Engineer: The target is a dUTPase from Bacillota, possibly just one domain, and the binder is a nanobody, numbered sequentially rather than by an antibody scheme.

Target sequence: MRFTITQLRELQGELDARIFKQHDTDRKRTRIDRCLALSVEIGELANETRCFKYWSVRPASTREVLLEELEDSIHFLLSLGIDLEDQSDFIEGEDDGKHLSETFLDFYSATSTLTFDFTLENYLACFKFVAVLAEKLGFSESDLVEFYLKKNMKNHQRQDTHY

Starting nanobody: QVQLAETGGGLVQPGGARTLSCAASESISSINVMGWYRQAPGKPRELVAEILKLGATYYGDSLKGRFTISRDNAANTVNLQMNNLAPEDTALYYCNAFDIKNGVSRNYWGQGTQVTVSS

Folding the sequences together gives this model.
């Protein structure tokens, strides 16, 4: 799939500036926390797929739940891209033909590499796994955009009601 | 470094209206967040309104509907329209700019303009 990110990155920058102002912080001071948050969100998506739970017969969570968890990873990747001054118009990825557990481990490996070697090249290699997972989970670009916009609106509303 | 200058304060009768204006020393289109805060005597400074770089606006809880923040790019000002003013709106009103350059945030304040609503 191709995932167009230019407008979403601008919306993320707006949200980030509001959050940083309200919490008296900035990009440099929060970068390691945003990297950790990305790692947490990858795990939350994997948990909702249940792909690694060979001991259970429970199915994956609903399409909407999976899409919400994938959006949480998109949020932090867009935020980190602003630190790197990413000017990419889109991210591309296809089904890698691997078991889903292997795809998640590759994503973790790319996330760890980005965390400790913070470059545009490592960032783009990491962000592509959103497109790869979207293909494997059966999500379209319009699904990713719709859920990003819903979550972005919720995040702005939380700033309205919290100091 | 951004310098901010407020104008438009003064004495207003209850039920009246007033527009505050904040002129910036740099282009307001490049600043991440601009806004208005107020501080009444003996009270903490509180958010009145803010406008983001792309135009979204947010207001203090009790102020939405009476107050409107807007941007005038031609004049390079951020304006606060205040309607139906009451004595509890009496305060020193501050312009604020919050900007992120090279990953570092900076917070700029004007000197403030007094709005006094007579009882």
């Amino acid at each position: 799939m191709r995932f167009t990110i230019t407008q979403l990155r601008e919306l993320q920058g707006e949200l980030d500036a509001r959050i940083f102002k309200q919490h008296d912080t900035d990009r440099k001071r929060t970068r390691i926390d945003r990297c950790l948050a990305l790692s947490v969100e990858i795990g939350e998506l994997a948990n909702e797929t249940r792909c690694f739970k060979y001991w259970s017969v429970r199915p994956a969570s609903t399409r909407e739940v999976l899409l919400e968890e994938l959006e949480d990873s998109i949020h932090f990747l867009l935020s980190l891209g602003i630190d790197l001054e990413d000017q990419s118009d889109f991210i591309e990825g296809e089904d890698d033909g691997k078991h889903l557990s292997e795809t998640f481990l590759d994503f973790y490996s790319a996330t760890s590499t980005l965390t400790f070697d913070f470059t545009l090249e490592n960032y783009l290699a990491c962000f592509k796994f959103v497109a790869v997972l979207a293909e494997k989970l059966g999500f379209s670009e319009s699904d990713l955009v719709e859920f990003y916009l819903k979550k972005n609106m919720k995040n702005h509303q939380r700033q309205d009601t919290h100091y | 470094q951004v310098q901010l200058a407020e104008t438009g304060g003064g004495l207003v009768q209850p039920g009246g209206a007033r527009t505050l204006s904040c002129a910036a020393s740099e282009s307001i289109s490049s600043i991440n967040v601009m806004g208005w805060y107020r501080q009444a005597p003996g009270k903490p400074r509180e958010l009145v309104a803010e406008i983001l770089k792309l135009g979204a606006t947010y207001y203090g809880d009790s102020l939405k509907g009476r107050f409107t923040i807007s941007r005038d790019n031609a004049a390079n000002t951020v304006n606060l329209q205040m309607n139906n003013l009451a004595p509890e709106d009496t305060a020193l009103y501050y312009c604020n700019a919050f900007d992120i350059k090279n990953g570092v945030s900076r917070n700029y304040w004007g000197q403030g303009t007094q709005v006094t609503v007579s009882s």

Where is the site?

Analyst: It is mostly helical, spanning Glu10 to Lys28 of the target, with a loop at Thr25 and Asp26, plus Asp83, His156 and Asp160. All structures and binding changes here are computed, with no measurement to confirm them. The starting design, our first reference, has no reliable pose.

Engineer: What does N96D do in CDR3?

Analyst: Predicted affinity rises sharply. A pose emerges in which Asp96 forms a salt bridge with the target's Lys21, a charge pairing that neutral asparagine cannot offer. This variant becomes the reference.

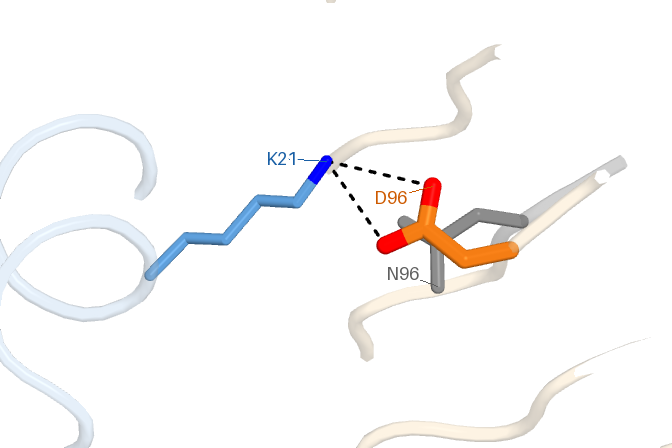
N96D beside Lys21, with the old side chain gray, the new one orange and target residues blue. Only one of the repeated predictions is pictured each time, with dashes for its possible hydrogen bonds; only those that persist from model to model count as bonds in the text.

Engineer: And L54I, in CDR2?

Analyst: Predicted binding is much weaker, with no dependable pose. Leu54 rests against the target's Glu14 and hydrogen-bonds to it through its backbone. Isoleucine branches closer to the backbone, which may disturb that fit.

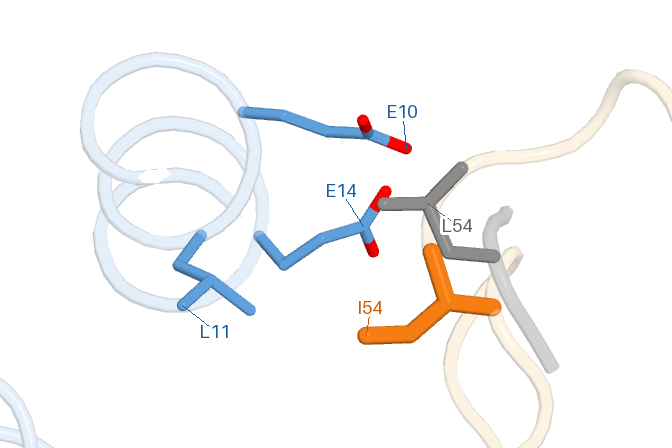
L54I with the target's Glu10, Leu11 and Glu14.

Engineer: What about G55D in CDR2, with G103F and V104A in CDR3?

Analyst: Predicted affinity falls steeply, and the pose becomes uncertain. In the reference, Gly55 grazes the target's Glu14, Gly103 makes backbone hydrogen bonds with Arg27 and Lys28, and Val104 leans on Lys28. Charge repulsion, crowding or lost packing could each contribute.

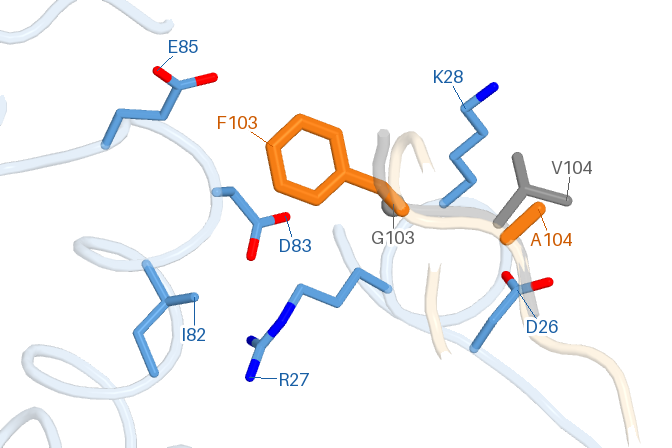
G103F and V104A near the target's Arg27, Lys28 and Asp83.

Engineer: Suppose we combine V33I in CDR1, Y58F in CDR2 and S105G in CDR3?

Analyst: Predicted binding is weaker. Ile33 adds contact with the target's Arg18, but Phe58 cannot keep tyrosine's hydrogen bond to His156, and Gly105 gives up serine's bonds to Thr25 and Asp26. The binder's Tyr37 also leaves Lys21. No single substitution can be blamed.

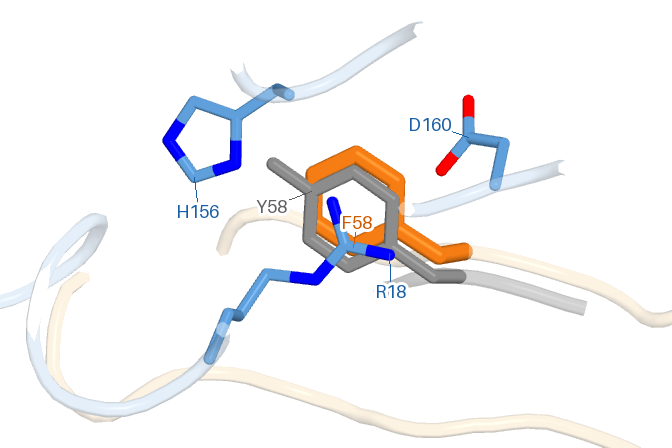
Y58F with the target's Arg18, His156 and Asp160.

Engineer: How does S105Y fare?

Analyst: It brings a large fall in predicted affinity, and no convincing pose remains. Ser105 hydrogen-bonds to the target's loop at Thr25 and Asp26, where an aromatic ring is probably too bulky.

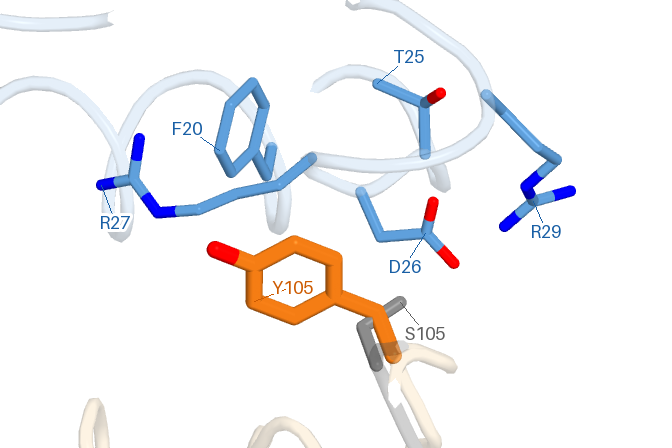
S105Y laid onto the earlier pose, near the target's Thr25 and Asp26.

Engineer: And L52I and L54E in CDR2, together with F98L in CDR3?

Analyst: Predicted binding is far weaker, without a trustworthy pose. Both original leucines lie against the target's Glu14, while Phe98 covers Phe20 and Lys21. Glutamate beside Glu14 could be repelled, though the effects cannot be separated.

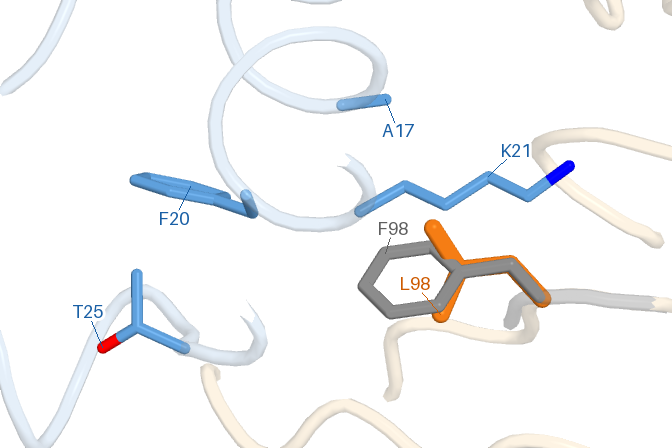
F98L laid onto the earlier pose, near the target's Phe20 and Lys21.

Engineer: What happens with V33I, G103L and S105G?

Analyst: Predicted affinity rises, and this becomes the reference. Leu103 keeps the backbone bonds to the target's Arg27 and Lys28 while adding side-chain contact with them and Asp83. Ile33 reaches Arg18, and Gly105 retains a backbone bond to Asp26. Leucine plausibly helps by covering the hydrocarbon stems of the basic residues, but it is not tested alone.

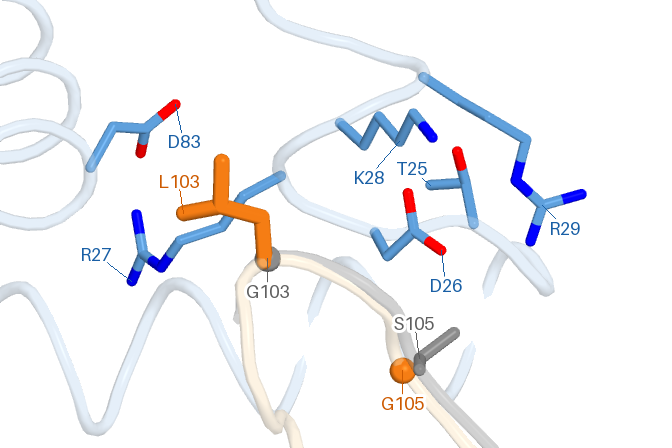
G103L and S105G with the target's Asp26, Arg27, Lys28 and Asp83.

Engineer: What about Y58F by itself?

Analyst: Predicted binding is essentially unchanged, so the reference keeps tyrosine. The hydrogen bond to the target's His156 and contact with Asp160 disappear, but the ring still sits against Arg18 and His156. The hydroxyl appears dispensable.

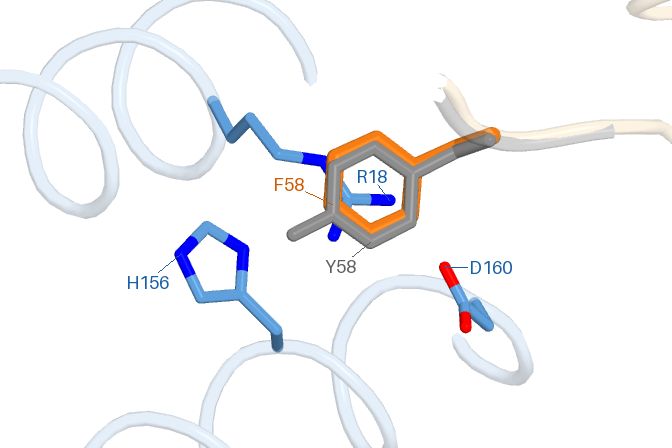
Y58F beside the target's Arg18, His156 and Asp160.

Engineer: And I33Q?

Analyst: Predicted affinity drops a long way. Ile33 touches the target's Ala17, Arg18 and Lys21, whereas glutamine keeps only Lys21. The binder also loses Glu50's salt bridge to Lys21 and Leu52's contact with Arg18, suggesting that a nonpolar residue here supports its neighbours.

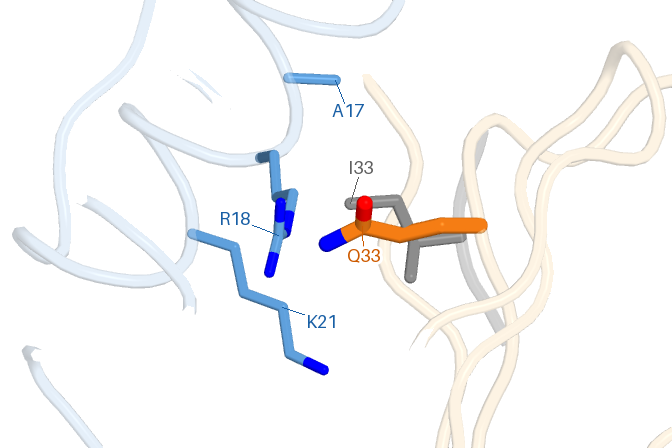
I33Q with the target's Ala17, Arg18 and Lys21.

Engineer: What comes of I33V and Y58F with D99R in CDR3?

Analyst: Predicted binding is stronger, and all three substitutions carry into the reference. The contacts do not explain why: Val33 gives up the target's Arg18, Phe58 loses the bond to His156, and neither aspartate nor arginine at 99 touches the target consistently.

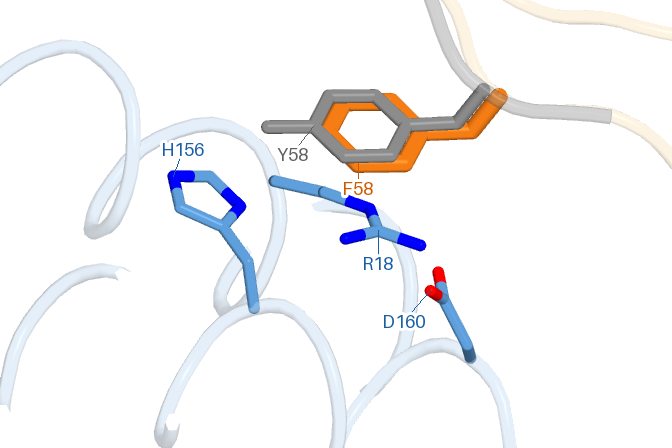
Y58F shown against the target's Arg18, His156 and Asp160.

Engineer: How about L52A and K53L in CDR2, plus F98Y?

Analyst: Predicted affinity falls. Ala52 no longer reaches the target's Arg18, and Leu53 lacks the backbone bond that Lys53 makes to Glu14. Tyr98 gains contact with Ala17 and a hydrogen bond to the Thr25 backbone, so the CDR2 losses may outweigh those gains.

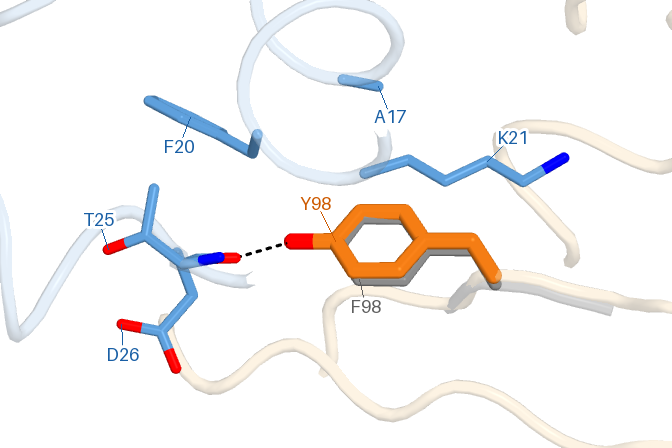
F98Y among the target's Ala17, Phe20, Lys21 and Thr25.

Engineer: And G55S, F98V and L103K together?

Analyst: Predicted binding weakens greatly, leaving no credible pose. Valine removes the ring lying on the target's Phe20 and Lys21, lysine brings positive charge toward Arg27 and Lys28, and serine adds bulk near Glu14. Any of these could matter.

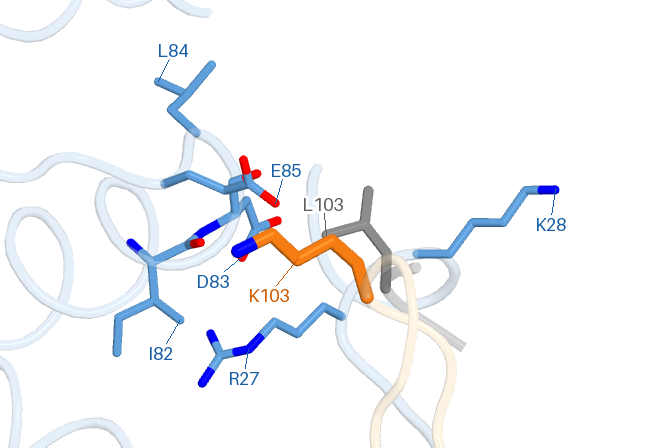
L103K laid onto the earlier pose, near the target's Arg27, Lys28 and Asp83.

Engineer: What about E50L and G55S in CDR2, with N107S in CDR3?

Analyst: Predicted affinity is far lower, and the nanobody docks differently. Glu50's salt bridges to the target's Arg18 and Lys21 are gone. Leu50 instead meets Leu149, while Ser55 and Ser107 merely brush Gln7 and Met153. Losing the acidic anchor is a plausible cause, though not an isolated one.

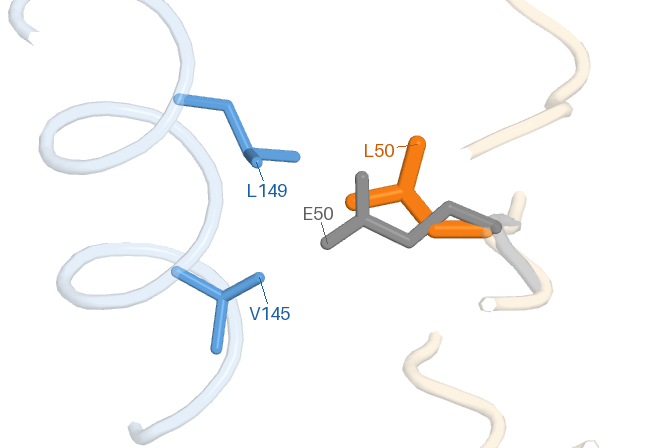
E50L near the target's Val145 and Leu149, with the old binder laid onto the new pose.

Engineer: What does G105N do?

Analyst: Predicted binding becomes much weaker. Asparagine hydrogen-bonds to the target's Thr25 backbone, but glycine's bond to Asp26 goes. The binder's Leu103 also loses hold of Arg27, and Ile100 leaves Phe20. The larger side chain seems to displace CDR3.

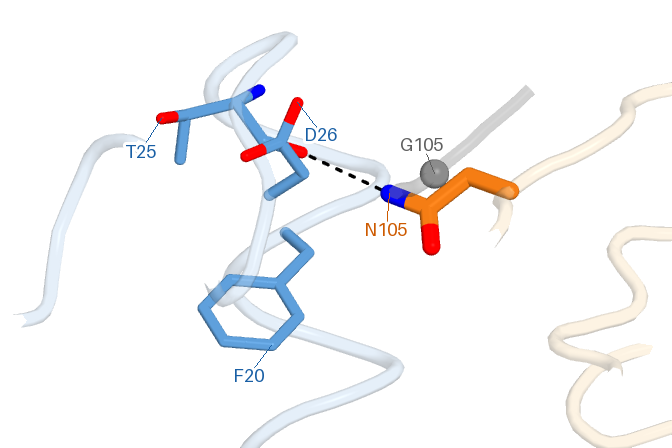
G105N with the target's Phe20, Thr25 and Asp26.

Engineer: And K53N?

Analyst: Predicted affinity declines. The backbone bond to the target's Glu14 survives, so the contacts give no explanation. Lysine's positive charge may suit this acidic neighbourhood.

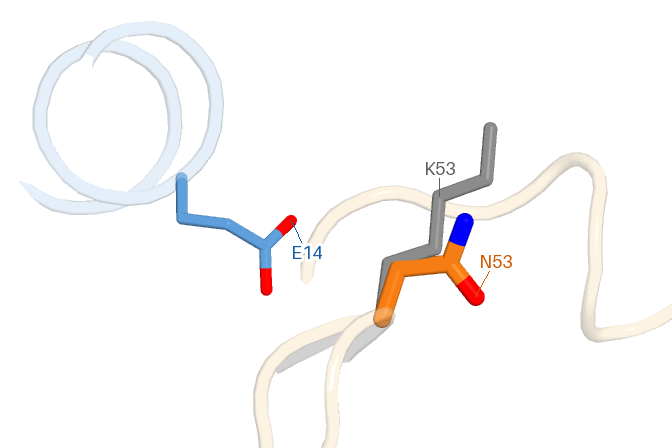
K53N beside the target's Glu14.

Engineer: How does F58Q compare?

Analyst: Predicted binding is far weaker, and the pose is no longer reliable. Phe58 lies against the target's Arg18 and His156, as tyrosine does. Flexible, polar glutamine probably cannot replace that flat aromatic surface.

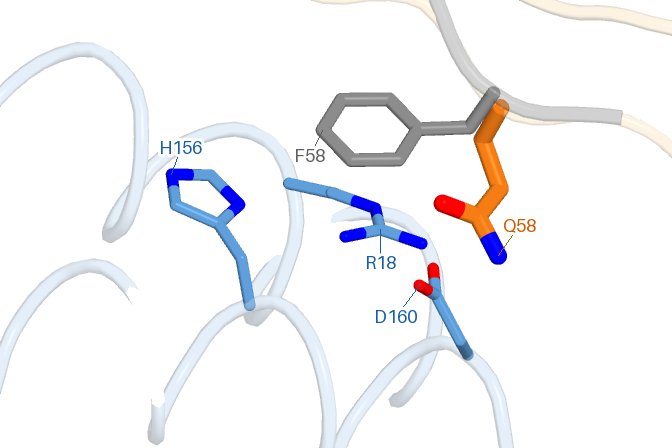
F58Q laid onto the earlier pose, near the target's Arg18, His156 and Asp160.

Engineer: And F98L alone?

Analyst: Predicted affinity falls heavily, with no settled pose. Leucine is nonpolar too, so contact with the target's Phe20 and Lys21 seems to depend on the ring's size and shape.

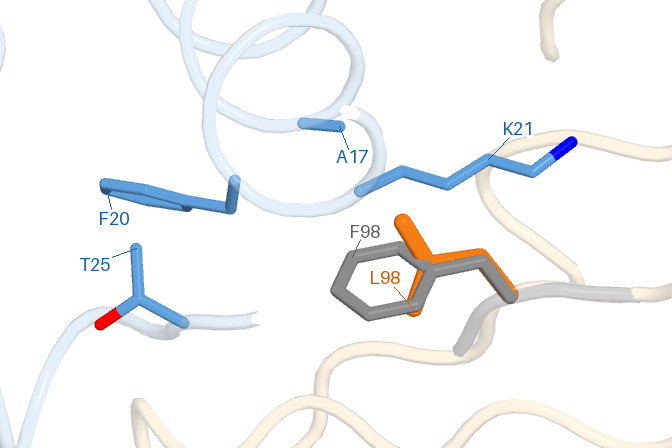
F98L laid onto the earlier pose, with the target's Ala17, Phe20, Lys21 and Thr25.

Engineer: Which design is best overall?

Analyst: The one carrying Y58F, N96D, D99R, G103L and S105G, with valine restored at 33. Its predicted binding is far stronger than the start's, and its modelled interface is confident.

Final nanobody: QVQLAETGGGLVQPGGARTLSCAASESISSINVMGWYRQAPGKPRELVAEILKLGATFYGDSLKGRFTISRDNAANTVNLQMNNLAPEDTALYYCDAFRIKNLVGRNYWGQGTQVTVSS

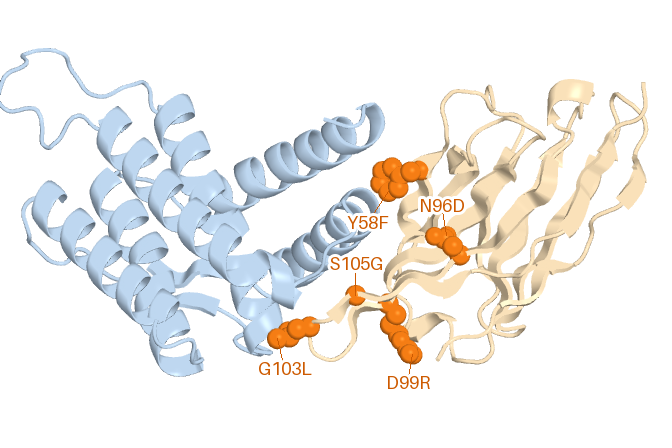
The final complex, with the target pale blue, the binder pale orange and side chains differing from the start as orange spheres.

Engineer: So what does this target want from a binder?

Analyst: The predictions favor acidic side chains facing its basic helix: Asp96 paired with the target's Lys21, and Glu50 with Arg18 and Lys21. Around them, they favor valine or isoleucine at binder position 33 over Ala17, and aromatic rings at 58, against Arg18 and His156, and at 98, against Phe20 and Lys21.

Near the target's Glu14, they favor keeping the binder's Leu52, Lys53 and Leu54. In CDR3, the best design pairs Leu103's backbone with Arg27 and Lys28, supported by Ile100 and Val104, while position 105 stays as small as glycine or serine beside the target's loop.

They argue against glutamine at 33 or 58, asparagine at 53, isoleucine at 54, leucine at 98 and larger residues at 105, where even a new hydrogen bond does not make up for a disturbed fit.